Biochemist: The target is a DUF5753 domain-containing protein from Streptosporangiaceae: MIVPGLLQTEDYARAIFSGKPGITADMVEANVAARMERQHVLDREDGPMIWAVLDEGVLTRPIGSRAVMAGQMARLATLTGHPRVTVQILLQDSWLTTGLQGAFVLANGQSIPDMAYIESVTMSQITADPGRVMETRSRYDMIHGDAQPRRASLNLIRETERQWK

The starting nanobody, numbered sequentially along its chain, is: QVQLQESGGGLVEAGGSLRLSCLGSGLISSIYRMGWFRQAPGKEREFVASILLIGGNTNYADSVKGRFTISRDNAKNTVYLQMSSLKPEDTAVYYCAGKGHDNSDVWGQGTQVTVSS

Predicted structure:
Amino acid sequence: MIVPGLLQTEDYARAIFSGKPGITADMVEANVAARMERQHVLDREDGPMIWAVLDEGVLTRPIGSRAVMAGQMARLATLTGHPRVTVQILLQDSWLTTGLQGAFVLANGQSIPDMAYIESVTMSQITADPGRVMETRSRYDMIHGDAQPRRASLNLIRETERQWK
Amino acid sequence: QVQLQESGGGLVEAGGSLRLSCLGSGLISSIYRMGWFRQAPGKEREFVASILLIGGNTNYADSVKGRFTISRDNAKNTVYLQMSSLKPEDTAVYYCAGKGHDNSDVWGQGTQVTVSS
Repeated sequence: MIVPGLLQTEDYARAIFSGKPGITADMVEANVAARMERQHVLDREDGPMIWAVLDEGVLTRPIGSRAVMAGQMARLATLTGHPRVTVQILLQDSWLTTGLQGAFVLANGQSIPDMAYIESVTMSQITADPGRVMETRSRYDMIHGDAQPRRASLNLIRETERQWK
Repeated sequence: QVQLQESGGGLVEAGGSLRLSCLGSGLISSIYRMGWFRQAPGKEREFVASILLIGGNTNYADSVKGRFTISRDNAKNTVYLQMSSLKPEDTAVYYCAGKGHDNSDVWGQGTQVTVSS
């Protein structure tokens, strides 16, 4: 389980791509550049609304170095201040949570179709297929009630940042 | 690999108290939450309590809220379950569990708790 690509720092993304079997340094840098380019959607004034739910394990799984993880937590905390971005943490506090195996992101806006962003072990998947988007929306609605509220999620992210430093 | 070893089980009278310990060893950094489950004879294993290893968030089953307290000693890689106001229905084998970053579970071998009426 990893941080969704839309929310990754450059260093976090580089650490992820560098871990892929058989990848060259040139391919790592090309993949990092492409991932950072996609994030410019967050800078648009007419950009989409973003809802992200992260398993708590995403915050504690070591990727790269302690500095990379601390920077990634700081980025997540900064994103919670963005007017169109919501980041919430789903706790595994009773082992009863099923169906969430990492993280997912929903995005919608007036100038783009509704989209779901699904992280997998081998690749990130972005889809505007209405059936897949509706399925992800239904999962969000079910899981949103179990996720930590925005302020509690921010506090957990900040505490995790302190532990990585 | 992470290894979990429970201790502190035993026989106790109803209304009494008992403290369980779970010692973690090996690759402790591979887990991010620890907890306790219990299984009475002929019953399914059930959740009792858990604690997030960073930040200290806790959760309890309704049946033990107010009577049991989970805590962690980071220096000793140990998680505790302080049980108070014990009832005969708390009789079970208590298992320590760890939740891994790969969504895997690690289990201890269990410790018997018997509450006599």

Structural biologist: Every structure and binding effect here is predicted by evaluating modelled interfaces, not measured.

Biochemist: Which binds more tightly, the K99V and D105F mutant or the starting design?

Structural biologist: The starting design, by a wide predicted margin. In CDR3, K99 lies against target W95, while D105 touches and hydrogen-bonds to it. Phenylalanine cannot make that bond and valine has less reach than lysine, so either could be responsible. The mutant has no reliable docked structure.

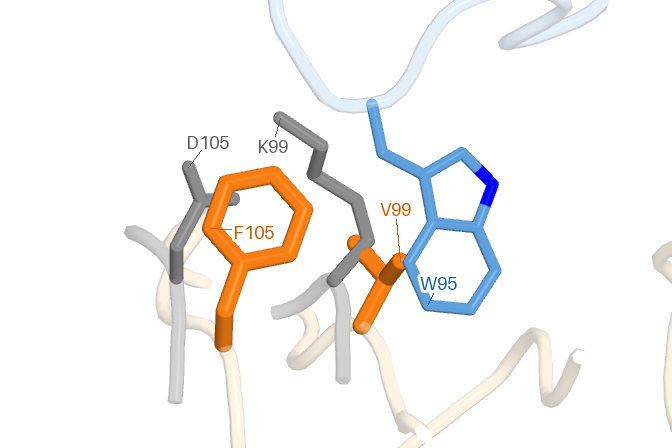
K99V and D105F near target W95, with old side chains gray, new ones orange and target residues blue. Only one of the repeated predictions is pictured each time, with dashes for its possible hydrogen bonds; only those that persist from model to model count as bonds in the text.

Biochemist: Would you expect R33S to help the binder engage the target?

Structural biologist: No, it should hinder engagement severely. R33, in CDR1, forms a salt bridge with target E56 and rests against target D93 and W95. Serine offers neither the charge nor the length, which probably explains why no convincing complex emerges.

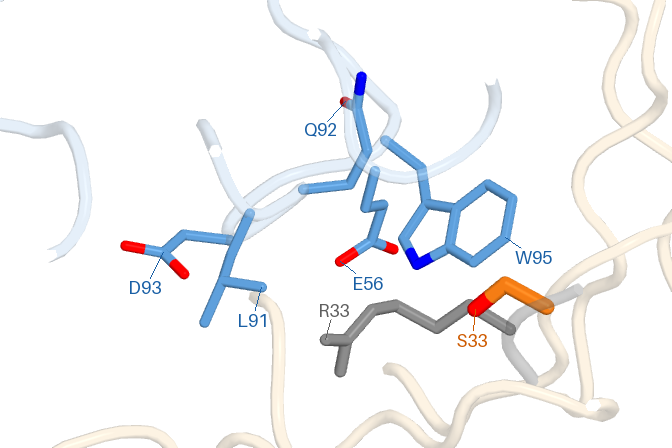
R33S with target E56, D93 and W95.

Biochemist: If we introduce S50K, should the binder improve?

Structural biologist: No, expect a steep decline. The small S50 of CDR2 sits against target W95. The mutant's placement is uncertain, but a long, charged lysine may simply not fit there.

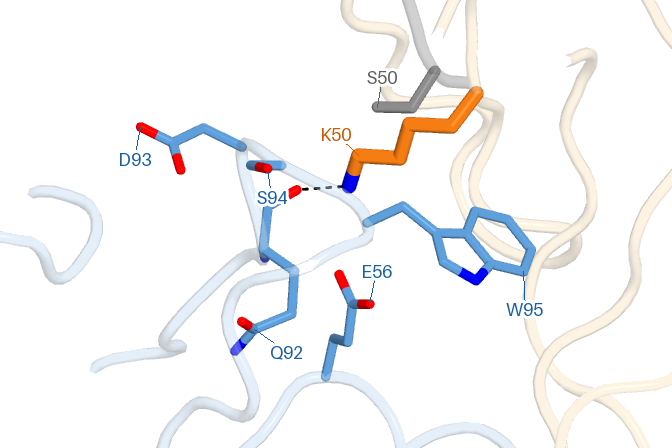
S50K with target D93, S94 and W95.

Biochemist: True or false: with I28V and L52R, the binder no longer binds as well as the current lead.

Structural biologist: True, it is predicted to bind less well. I28, in CDR1, has no consistent target contact, whereas L52, in CDR2, leans on target E56. Arginine might seem a good partner for glutamate, yet no dependable binding mode appears. Crowding at 52 is plausible, though the replacements aren't separated.

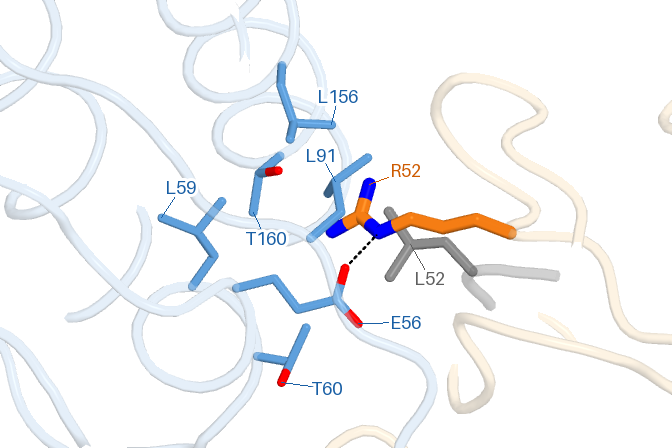
L52R with target E56, T60 and L91.

Biochemist: Does H101Y represent an improvement in binding?

Structural biologist: No, predicted binding is neither better nor worse. In CDR3, histidine and tyrosine both cover target G57, T60 and R61, hydrogen-bonding to T60 and to the backbone of T60 and R61. One polar ring seems to stand in for the other. Tyrosine and binder Y32 also reach target M1, and binder I54 meets target W164, without evident benefit. The starting design remains the current lead.

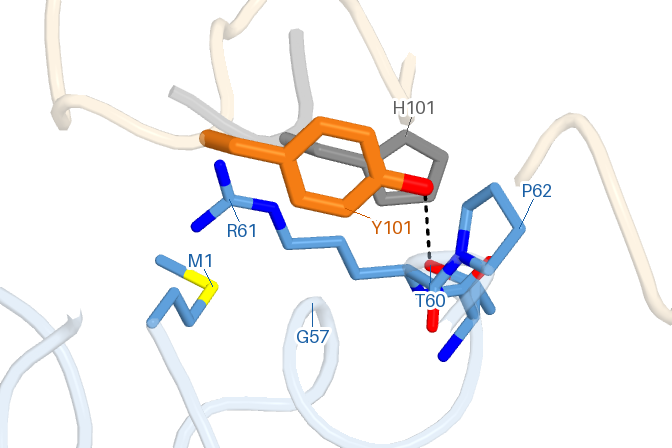
H101Y with target M1, G57, T60 and R61.

Biochemist: Does Y32K make the association less stable?

Structural biologist: Yes, much less stable in the prediction. The CDR1 ring of Y32 lies across target E56, G57 and T60, on a helix. Lysine leaves the binder without a clear docking position, suggesting that a broad ring matters more here than a charge opposite E56.

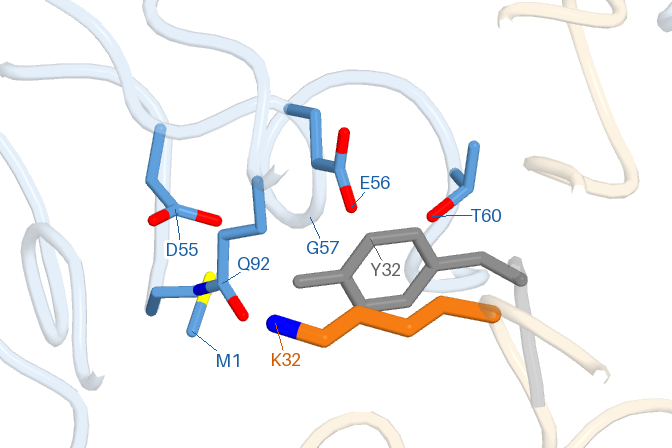
Y32K with target E56, G57 and T60.

Biochemist: Compare the current lead with a mutant carrying Y32K, R33Y, N59K and D105E. Which binds more tightly?

Structural biologist: The current lead is predicted to, by far. The mutant gives up the ring at 32 and the salt bridge from 33 to target E56. It also alters N59, a CDR2 residue grazing target D93, and lengthens D105, the hydrogen-bond partner of target W95. No trustworthy complex results. Y32K is damaging alone, so we learn little about the others.

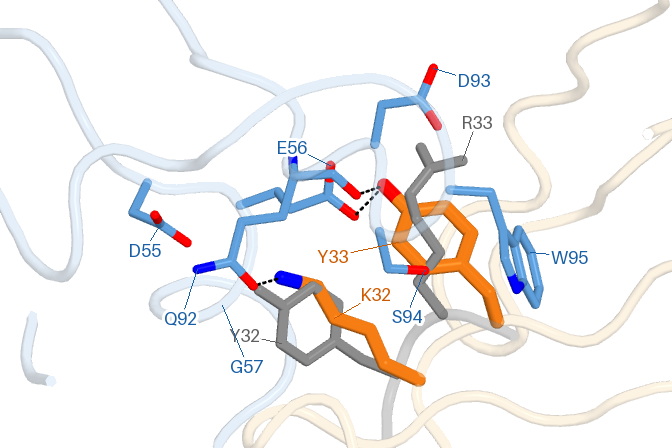
R33Y and Y32K with target E56, G57, D93 and W95.

Biochemist: Would you expect R33M with G35W to help engagement?

Structural biologist: No, engagement should suffer badly. Methionine keeps much of arginine's length but cannot form the salt bridge with target E56. G35, in CDR1, only brushes target W95, and a tryptophan there may intrude on its space. Either could explain the lack of a settled binding mode.

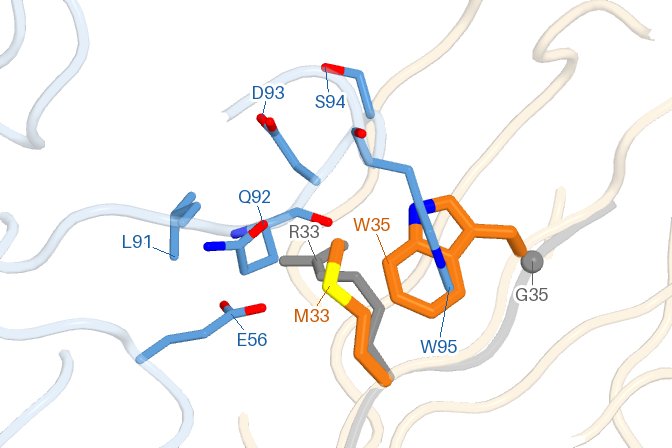
R33M and G35W, laid onto the earlier design's pose, with target E56, D93 and W95.

Biochemist: If we introduce I54L and G55L, should we expect improvement?

Structural biologist: Yes, improvement is expected, and this mutant becomes the current lead. In CDR2, position 54 keeps target T60 and Q163 and trades T160 for W164. G55 has no steady partner, but L55 lies against target E159 and T160. Covering more of that helix is a plausible source of the gain, although both replacements arrive together. Binder N59 also gains a hydrogen bond to the target Q92 backbone, while binder R33 loses touch with target D93, and binder H101 with target G57.

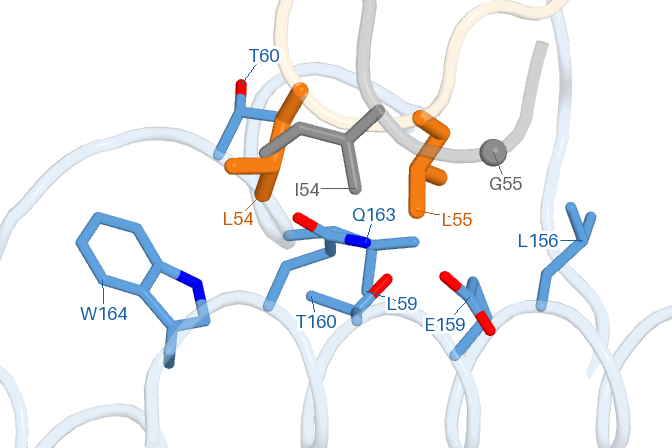
I54L and G55L with target T60, E159, T160, Q163 and W164.

Biochemist: True or false: with L55G and K99G, the binder falls short of the current lead.

Structural biologist: True, its predicted binding is far weaker, with no credible docking. The glycines remove the side chains resting on target E159 and T160, from 55, and on target W95, from 99. The starting design docks with G55, so I suspect losing K99 contributes.

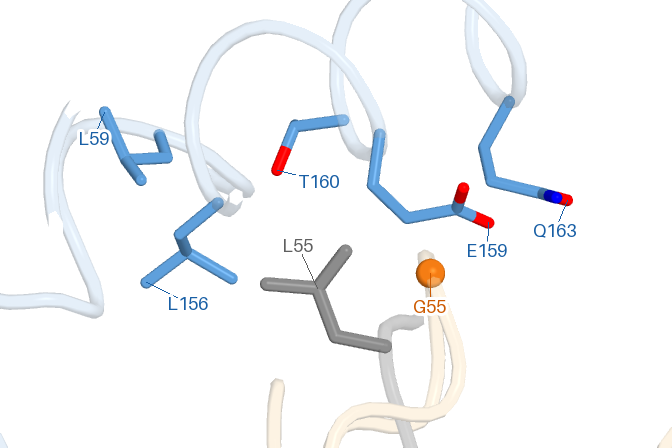
L55G with target E159, T160 and Q163.

Biochemist: Is the mutant with R33K, L52I, N57G and D105S an improvement?

Structural biologist: No, it is predicted to bind about equally, so the current lead stays. K33 retains the salt bridge to target E56 and the contact with W95, and S105 still hydrogen-bonds to target W95. I52 rests on target E56, which leucine only skims in the current lead, while N57G in CDR2 sheds faint contacts with target L91 and L156. Elsewhere, binder Y32 and K99 gain hydrogen bonds, but binder F47 leaves target W95. Preserving the chemistry at 33 and 105 probably explains the tolerance.

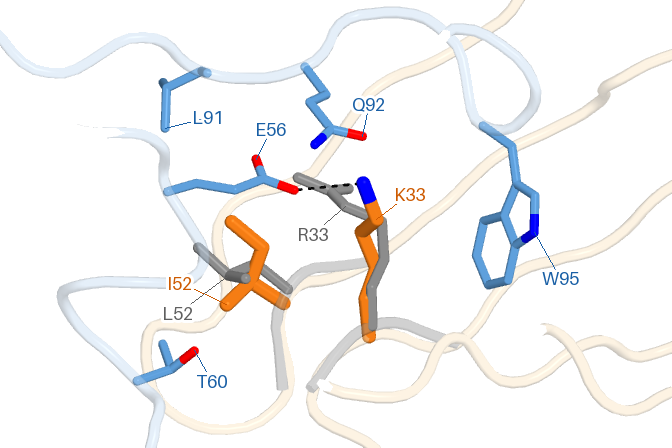
R33K and L52I with target E56, T60, L91 and W95.

Biochemist: Do S50K, N57V, G98S and K99E together destabilize the association?

Structural biologist: Yes, it is predicted to be far less stable, and the binder cannot be placed with confidence. Binder S50, K99 and, marginally, G98 of CDR3 all border target W95, while binder N57 is peripheral. S50K is harmful by itself and may suffice; reversing the charge at 99 could add to the damage.

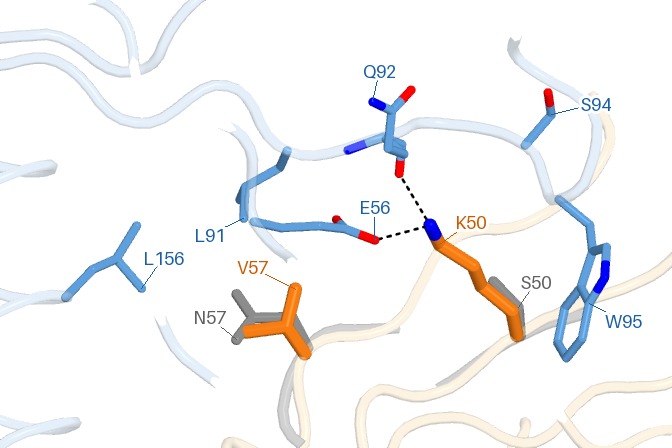
S50K and N57V with target L91, W95 and L156.

Biochemist: Which binds more tightly, the L52M mutant or the current lead?

Structural biologist: The mutant is predicted to, and it takes over as the current lead. Its own contacts don't explain why: leucine grazes target E56, T60 and L91, and methionine just E56 and T60. Perhaps the flexible side chain lets the binder settle differently. Binder Y32 exchanges target M1 for Q92, and binder R33 and framework F47 meet target D93, although F47 leaves target W95 and binder N59 loses its backbone hydrogen bond.

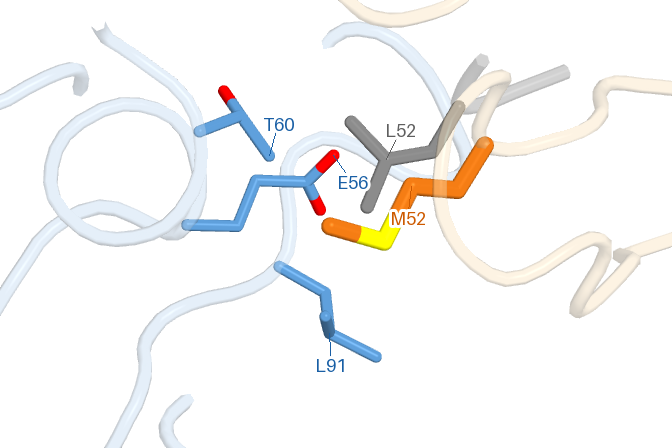
L52M with target E56, T60 and L91.

Biochemist: Would you expect M52L, L54I, L55G and D102S to help?

Structural biologist: No, they should hinder engagement greatly. The first three restore the starting CDR2. L52 contacts target E56 and L156, and I54 adds target T160, yet G55 scarcely reaches target E159, which leucine covers. In CDR3, D102S loses a hydrogen bond from the binder backbone to target Q101. Undoing the earlier gains probably costs much, but the share of D102S is unknown.

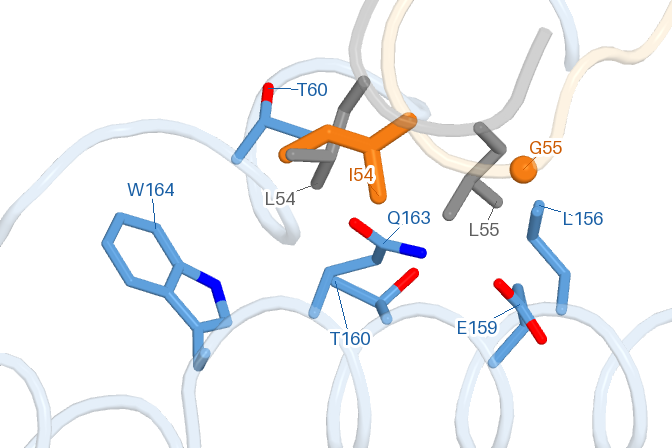
L54I and L55G with target T60, E159, T160 and Q163.

Biochemist: If we introduce L55K, should the binder improve?

Structural biologist: No, expect a large decline. L55 lies against target E159, so lysine might look like a chance for a salt bridge, but the mutant finds no well-defined position. I infer that this spot favors nonpolar contact with the helix over charge pairing.

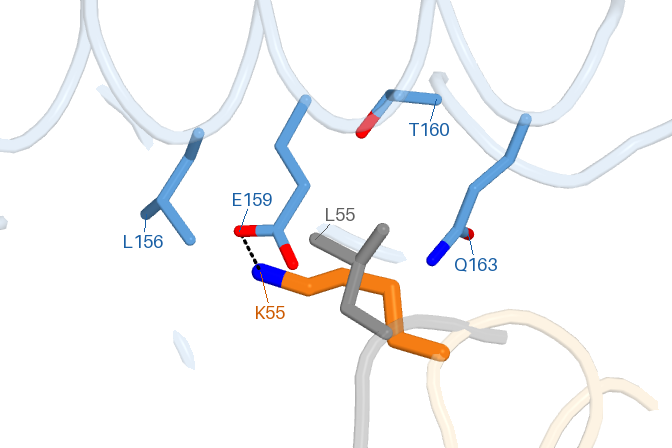
L55K with target E159, T160 and Q163.

Biochemist: True or false: D105L leaves the binder weaker than the current lead.

Structural biologist: True, predicted binding is weaker. Leucine touches target W95 but cannot hydrogen-bond to it as aspartate does. Binder M52 gains contact with target E56, while binder Y32 and R33 lose target Q92, and R33 also loses target D93. Since serine keeps the bond in a tolerated mutant, hydrogen bonding seems more important at 105 than charge.

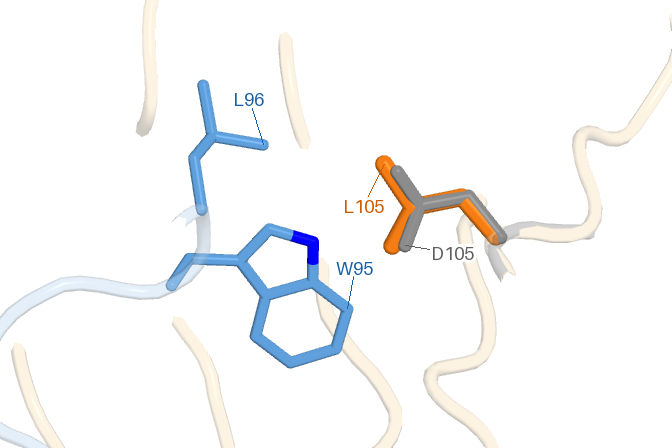
D105L, with the old binder laid onto the new pose, near target W95 and L96.

Biochemist: Does combining L53V, L54I, H101Y and N103G improve binding?

Structural biologist: Yes, it is a predicted improvement, and all four are kept. In CDR2, position 53 has no steady target contact either way, and I54 keeps target T60 and Q163. Y101 preserves histidine's contacts and adds a hydrogen bond to the target T60 backbone, while N103G in CDR3 loosens contact with target Q101. Binder Y32 regains target M1, and binder M52 settles on target E56. H101Y alone is neutral in the starting design, and no single replacement can be credited here.

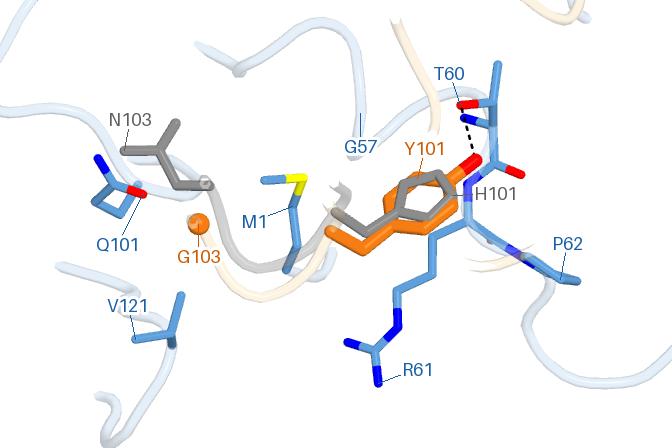
H101Y and N103G with target G57, T60, R61 and Q101.

Biochemist: Which design is best overall?

Structural biologist: That last mutant, which has a confidently modelled interface and is predicted to bind far better than the start. It carries L52M, L53V, G55L, H101Y and N103G: QVQLQESGGGLVEAGGSLRLSCLGSGLISSIYRMGWFRQAPGKEREFVASIMVILGNTNYADSVKGRFTISRDNAKNTVYLQMSSLKPEDTAVYYCAGKGYDGSDVWGQGTQVTVSS

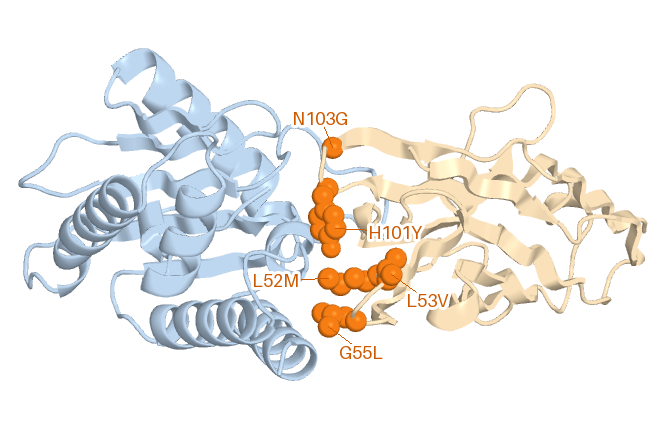
The final complex, with the target pale blue, the binder pale orange and side chains differing from the start as orange spheres.

Biochemist: So what does this target want from a binder?

Structural biologist: The predictions favor enclosing target W95, a loop residue, with binder R33, framework F37, a small residue at 50, the long K99 and a hydrogen-bonding side chain at 105. Binder F47, S50 and N59 hold the adjoining loop around target D93.

On the helix bearing target E56, they favor a positive charge at binder 33, tyrosine at 32 and methionine over leucine at 52. Histidine or tyrosine at binder 101 hydrogen-bonds around target T60 and R61. Against the helix bearing target E159 and Q163, they favor isoleucine or leucine at binder 54 and leucine at 55.

They argue against removing the charge at binder 33, putting leucine at 105, or placing lysine at 32, 50 or 55, even where an acidic target residue is close. Less certainly, they disfavor arginine at 52, bulk at 35 and shortening K99.